Interface variants of a minibinder against the copper-sensing repressor CsoR

The target is the bacterial copper-sensing transcriptional repressor CsoR.

Target sequence: MQPDHKTSALNRLKTVRGHLDGVIAMVEDDRYCPEIMKQVSALQGSLEKVNRVLLENHVETCVLHAVAEGRTAQIVDELMETLRYTPVATGPTHEETHD

Starting sequence of the 66-residue minibinder: DAGLRELIALLSVKKAELIAALARRTYEVVVLGEDDPPTPDSVAGLTNQIKILQEIIDKLIRKLNQ

Computed backbone of the complex, before any changes:
Amino acid sequence: MQPDHKTSALNRLKTVRGHLDGVIAMVEDDRYCPEIMKQVSALQGSLEKVNRVLLENHVETCVLHAVAEGRTAQIVDELMETLRYTPVATGPTHEETHD
Amino acid sequence: DAGLRELIALLSVKKAELIAALARRTYEVVVLGEDDPPTPDSVAGLTNQIKILQEIIDKLIRKLNQ
Repeated sequence: MQPDHKTSALNRLKTVRGHLDGVIAMVEDDRYCPEIMKQVSALQGSLEKVNRVLLENHVETCVLHAVAEGRTAQIVDELMETLRYTPVATGPTHEETHD
Repeated sequence: DAGLRELIALLSVKKAELIAALARRTYEVVVLGEDDPPTPDSVAGLTNQIKILQEIIDKLIRKLNQ
């Protein structure tokens, strides 16, 4: 993994860990469940951002291979296969992208 | 930069193919009443792939223009 992408992924995961600790505390304190659910939804969004960093690193690896090898069609096919197996198991209900 | 331009061009072709597939799948689900299980070829799966692919293409275009 490229060093800057590794650092970004680690920092985001550490932030998620701290956020999750906060959500655990809310459960321990018997906080209002809809407030807790809102924080769980925010965590899901944060993890999707980690997935985006990892995908971006993979795409950059594909670019390096295309420049070095010139086998761009094969590289594209492999990338499309990766996209097919990206998790899509959540329901289609609603999606909020807050950056 | 020839490799990067070719990569962008091929990914754009793949995006167009996914959009056509999404149009066909949407018709099958909405008009023909087919079940739409959460597979890569579902409406949600195709939509997710297109969204991510567009973001990749946009970033590569920005990289090309640096």

All structures and binding effects described here are computational predictions, not experimental measurements.

Candidate 1 makes three swaps in the starting binder: Leu7Ala, Pro40Asp and Asn48Ala. Leu7, in the first helix, rests against target Val63 and Thr72; Pro40, in the loop, against target Arg84; and Asn48, in the second helix, against target Val88. The candidate is inferior by the score, so the start remains the incumbent, the best design so far. The model cannot place the variant reliably. Lost hydrophobic contact at position 7 is a plausible cause, but the swaps cannot be separated.

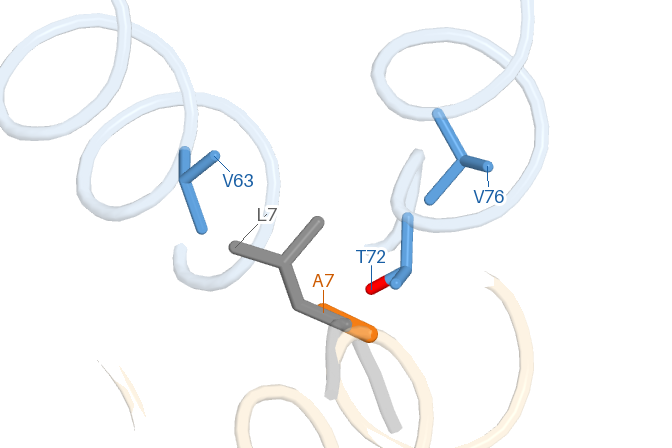
Leu7Ala beside target Val63, Thr72 and Val76, with the old side chain in gray, the new one in orange and target residues in blue. These views use one predicted model apiece and draw its polar contacts as dashes; the description keeps to bonds found in a majority of the models.

Candidate 2 carries only Gln49Tyr, replacing a second-helix glutamine that lies against target Leu83 and Arg84. By the model, it is less likely to bind than the incumbent. No dependable bound structure emerges, and the rigid aromatic ring may simply be too bulky for this site.

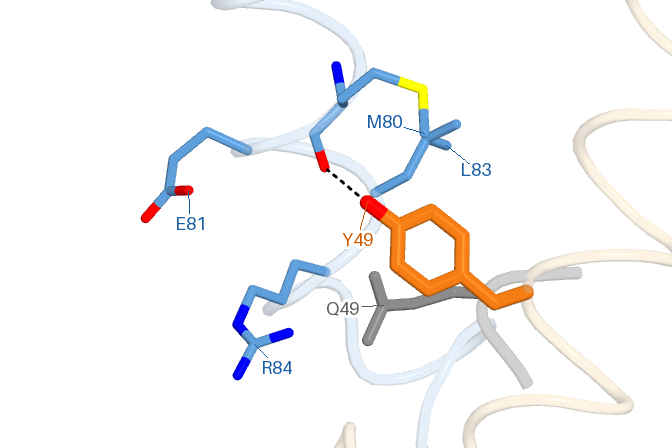
Gln49Tyr near target Met80, Leu83 and Arg84.

Candidate 3 combines Glu6Tyr, Leu53Arg and Lys59Ala. In the first helix, Glu6 touches target Thr72. In the second, Leu53 covers target Met80 and Leu83, and Lys59 forms a salt bridge with target Glu56. The result is far inferior by the score, and its placement is uncertain. Arginine would bring a charge onto a nonpolar patch, a likely penalty, although the removed salt bridge may also matter.

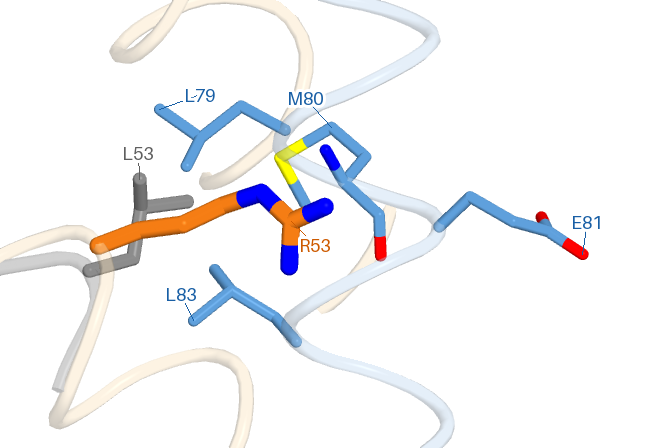
Leu53Arg, laid onto the incumbent's pose, near target Leu79, Met80 and Leu83.

Candidate 4 introduces Leu7Phe, Gln49Met and Lys59Tyr. Leu7 contacts target Val63 and Thr72, Gln49 contacts target Leu83 and Arg84, and Lys59 pairs with target Glu56. This candidate is superior by the score and becomes the incumbent, carrying all three swaps forward. Phe7 keeps the leucine's partners and also reaches target Cys62, Ala66, Val76 and Leu79. Met49 adds target Met80, while Tyr59 lies along target Glu56 and hydrogen-bonds to target Glu60, which also gains a salt bridge from binder Lys63. Binder Leu11, Asn48 and Leu53 give up some packing. Broader coverage of nonpolar surface may explain the gain, but no single swap can be credited.

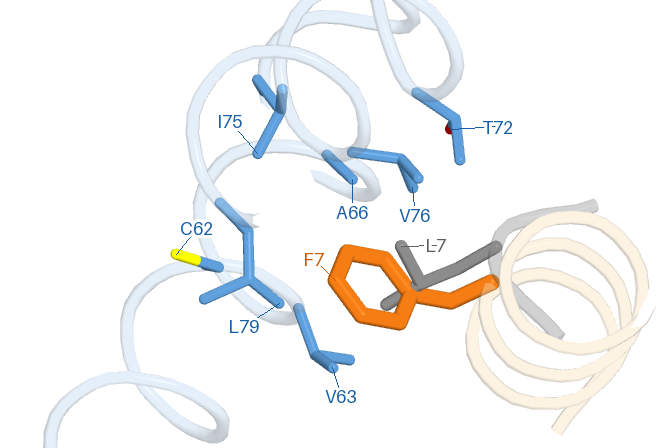
Leu7Phe among target Cys62, Val63, Ala66, Thr72, Val76 and Leu79.

Candidate 5 alters the first helix with Glu6Asn, Leu10Thr and Leu18Phe. Glu6 touches target Thr72, Leu10 spans target Thr72, Ala73 and Val76, and Leu18 grazes target Met80. By the score it is about level with the incumbent, which stays. Asn6 hydrogen-bonds to target Thr72, Thr10 keeps target Thr72 and Val76, and Phe18 only brushes target Met80 and Arg84. Elsewhere in the binder, Leu11 regains packing, Phe7 and Lys14 lose some, and Arg62 nears the like-charged target Arg52. These positions appear tolerant, unless small effects cancel.

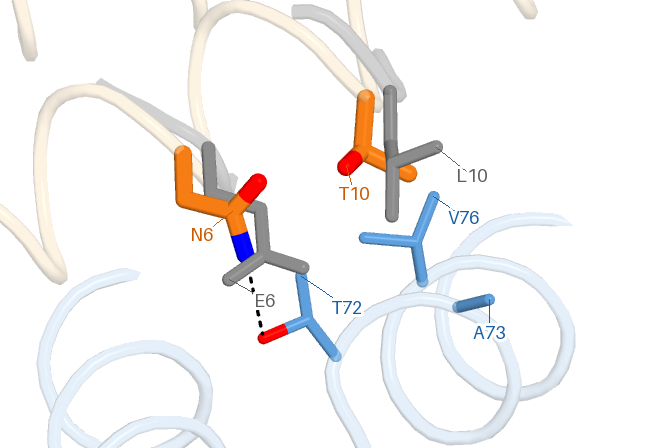
Leu10Thr and Glu6Asn beside target Thr72, Ala73 and Val76.

Candidate 6 makes the single swap Glu55Gln in the second helix, where the glutamate forms a salt bridge with target Arg52. The model rates it more likely to bind, and it becomes the incumbent. Gln55 hydrogen-bonds to Thr90 in a target loop, and binder Ile52 gains target Val88, while binder Ile56 loses target Leu83. A neutral amide may suit this site because it is cheaper to desolvate than a carboxylate and can both donate and accept hydrogen bonds.

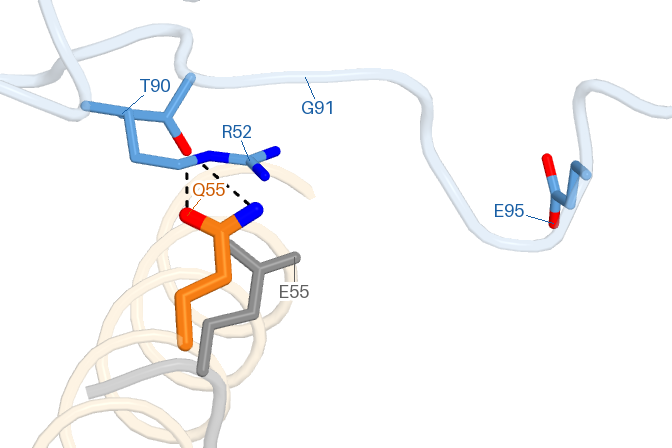
Glu55Gln with target Arg52, Thr90, Gly91 and Glu95.

Candidate 7 applies Phe7Trp to the ring that sits among target Cys62, Val63, Ala66, Thr72, Val76 and Leu79. It is inferior by the score. Trp7 retains those partners and adds target Ile75, but binder Leu4, Lys14 and Tyr59 lose packing against target Val63, Val76 and Glu60, respectively. The larger indole seems to fit only at the expense of other parts of the interface.

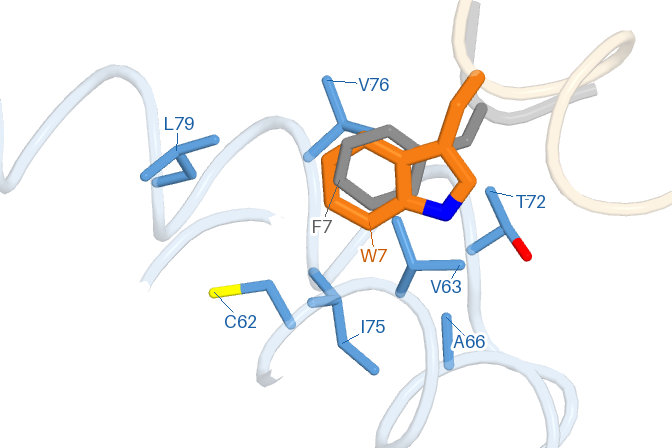
Phe7Trp among target Val63, Ala66, Thr72, Ile75, Val76 and Leu79.

Candidate 8 pairs Glu6Leu with Leu10Phe. Both original residues touch target Thr72, and Leu10 also meets target Ala73 and Val76. The modelled likelihood of binding is essentially unchanged, and neither swap is kept. The new side chains have the same partners as the old, suggesting that extra nonpolar bulk finds little more to cover here.

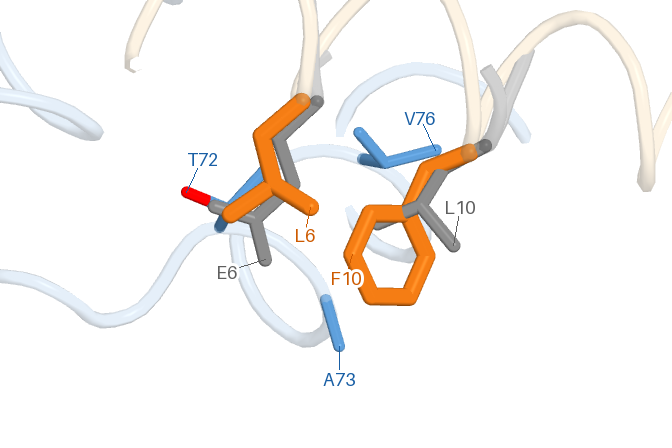
Leu10Phe and Glu6Leu against target Thr72, Ala73 and Val76.

Candidate 9 contains Asp41Asn, Leu53Ile and Ile56Leu. Asp41, in the binder's loop, forms a salt bridge with target Arg84; Leu53 contacts target Met80; and Ile56, in the second helix, contacts target Leu55 and Val59. The variant is less likely to bind, by the model. Asn41 holds target Arg84 by a hydrogen bond instead, Ile53 and Leu56 keep the same partners, and binder Leu18 settles onto target Met80. Loss of the charge pair is a reasonable explanation, though altered side-chain branching could also worsen the fit.

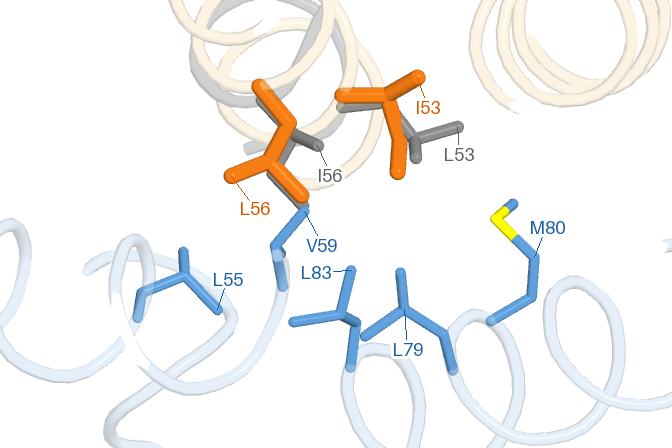
Ile56Leu and Leu53Ile facing target Leu55, Val59, Met80 and Leu83.

Candidate 10 brings together Leu10Tyr, Lys51Thr and Ile52Leu. Leu10 lies over target Thr72, Ala73 and Val76. In the second helix, Lys51 hydrogen-bonds to the backbone of target Gly91, and Ile52 contacts target Leu83 and Val88. The score marks this candidate as inferior. Tyr10 keeps the leucine's partners, but Thr51 makes no lasting contact and Leu52 trades target Val88 for Ala89. Binder Gln55 switches from target Thr90 to Arg52, and binder Lys14 leaves target Val76. A looser hold on the target loop may be responsible.

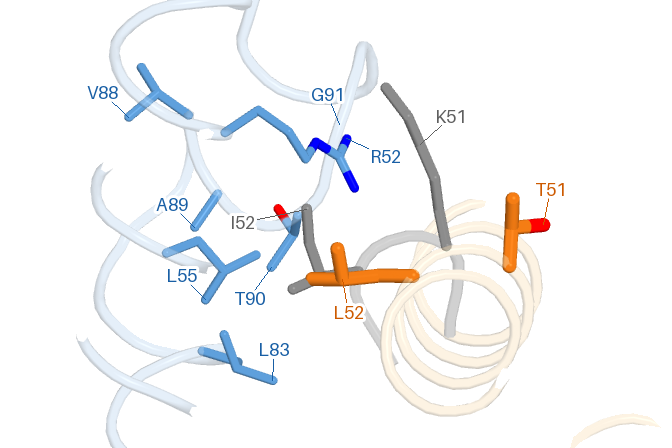
Ile52Leu and Lys51Thr near target Leu83, Val88, Ala89, Thr90 and Gly91.

Candidate 11 has Glu6Met, Leu10Tyr and Leu53Arg. Glu6 and Leu10 share the patch around target Thr72, while Leu53 rests on target Met80. By the model it is far less likely to bind, and no trustworthy complex is obtained. It shares Leu53Arg with candidate 3, which strengthens the suspicion that charge is poorly tolerated there, although neither candidate isolates that swap.

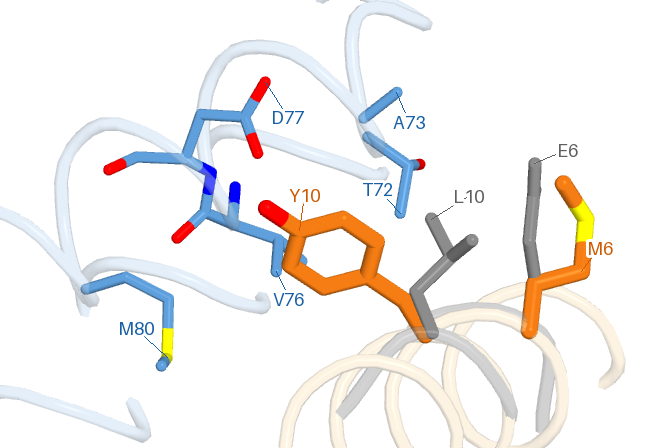
Leu10Tyr and Glu6Met, laid onto the incumbent's pose, near target Thr72, Ala73, Val76 and Asp77.

Candidate 12 makes the first-helix swaps Phe7Glu and Lys14Glu. Phe7 occupies the nonpolar site around target Val63 and Leu79, and Lys14 lies across target Val76 and Met80 while forming a salt bridge with target Asp77. The candidate is greatly inferior by the score. Its contacts cannot be assigned with confidence, but either swap could be costly: Glu7 would put a charge among hydrophobic residues, and Glu14 would turn attraction to target Asp77 into repulsion.

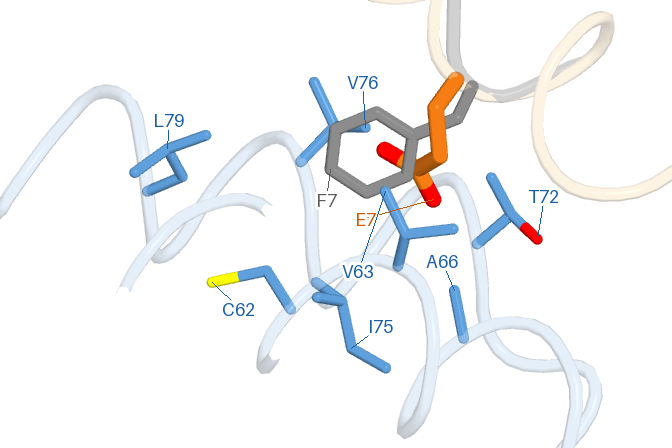
Phe7Glu, laid onto the incumbent's pose, among target Val63, Ala66, Val76 and Leu79.

Candidate 13 carries Leu60Tyr alone, at a second-helix position touching target Val59 and Val63. Its score is comparable to the incumbent's, and it is not adopted. Tyr60 has the same partners as the leucine. Binder Glu6 and Leu11 gain contacts, Phe7 and Ile56 lose some, and Gln55 moves from target Thr90 to Arg52. These shifts appear to balance.

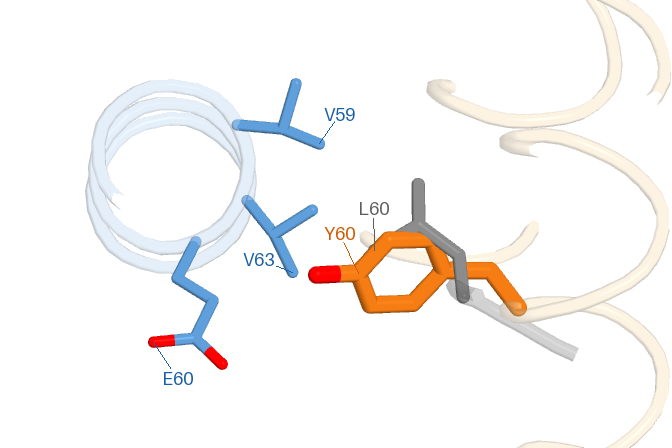
Leu60Tyr beside target Val59, Glu60 and Val63.

Candidate 14 combines Leu18Asp, Asn48Ser and Tyr59Asp. Leu18 and Asn48 make only glancing contact with target Met80 and Val88, respectively, while Tyr59 lies against target Glu56 and Glu60 and hydrogen-bonds to the latter. Binding is much less likely, by the model, and the bound arrangement is unresolved. Asp59 would face the target's glutamates, making repulsion a likely factor, and Asp18 may add a penalty near target Met80.

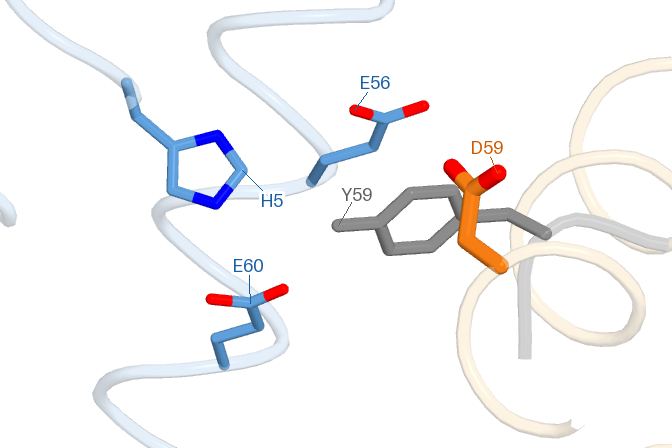
Tyr59Asp with target His5, Glu56 and Glu60.

Candidate 15 pairs Leu4Ile with Ile56Glu. Leu4, early in the first helix, touches target Val63, and Ile56 sits on target Leu55 and Val59. By the score, the pair is far inferior. Ile4 scarcely reaches target Val63, whereas Glu56 stays against the same nonpolar residues. Binder Phe7 loses target Thr72, which now hydrogen-bonds to binder Glu6, and binder Gln55 loses its bond to target Thr90. Holding a carboxylate against hydrophobic side chains is probably the main cost, though the swaps are not tested separately.

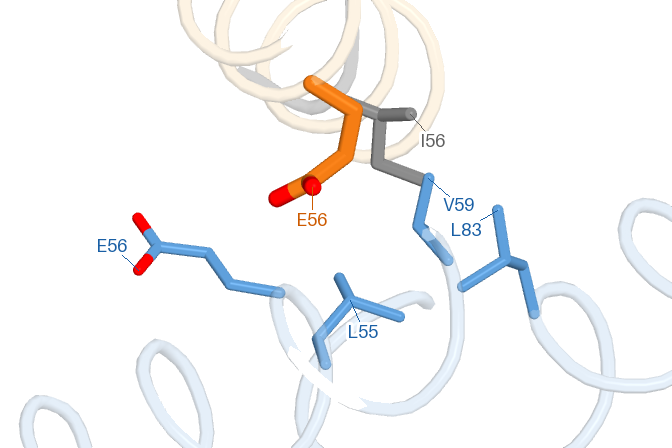
Ile56Glu facing target Leu55, Glu56, Val59 and Leu83.

Candidate 16 makes the swaps Phe7Leu and Leu60Tyr. Phe7 contacts target Cys62, Val63, Ala66, Thr72, Val76 and Leu79, and Leu60 contacts target Val59 and Val63. The candidate is superior by the score and becomes the incumbent. Leu7 meets target Val63, Val67 and Thr72, while Tyr60 lies against target Val59 and Leu64 and hydrogen-bonds to the backbone of that valine. Binder Leu11 and Leu18 gain packing, Leu4 and Met49 lose some, and Gln55 turns from target Thr90 to Arg52. Because Leu60Tyr alone makes little difference, the smaller residue at position 7 may let the helices settle so that the tyrosine finds its backbone partner.

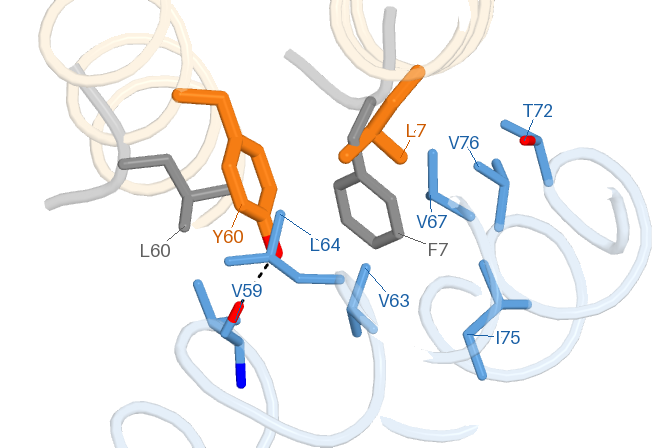
Phe7Leu and Leu60Tyr with target Val59, Val63, Leu64, Val67 and Thr72.

Candidate 16 is the best design overall, far superior to the start by the score, and its interface is predicted with confidence. With position 7 back to leucine, its net swaps are Gln49Met, Glu55Gln, Lys59Tyr and Leu60Tyr.

Final sequence: DAGLRELIALLSVKKAELIAALARRTYEVVVLGEDDPPTPDSVAGLTNMIKILQQIIDYYIRKLNQ

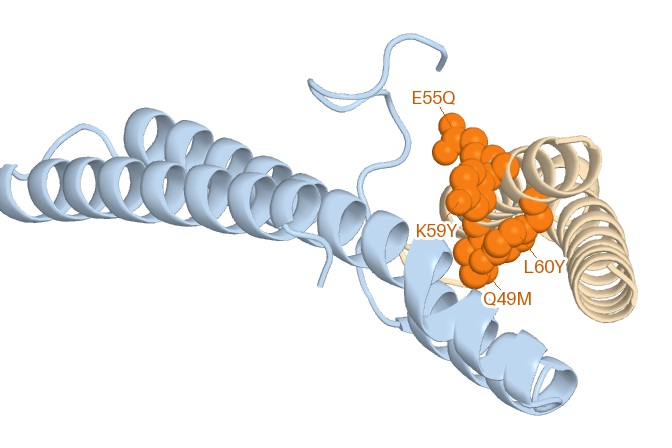
The whole final complex, with the target in pale blue, the binder in pale orange and side chains that differ from the start as orange spheres.

The predictions favor a binder that covers the target's nonpolar helical surface with moderately sized hydrophobic side chains: Leu7 at target Val63 and Val67, Leu11 at target Val76, Met49 and Ile52 at target Leu83, Leu53 at target Met80, and Ile56 at target Val59. Around this core, they favor Lys14 and Asp41 opposite target Asp77 and Arg84, neutral glutamine at binder position 55, Tyr59 against target Glu60 and, when paired with Leu7, Tyr60 reaching the target backbone. Binder positions 6 and 10 appear permissive.

The predictions disfavor tryptophan at binder position 7 and tyrosine at 49. They also disfavor, on the less direct evidence of combined swaps, alanine at 7 and weakened contacts with target Arg84 or the target loop around Val88. The largest predicted losses all come from candidates that place charge against nonpolar surface, at binder positions 7, 53 or 56, or an acid opposite the target's acids, at binder positions 14 or 59.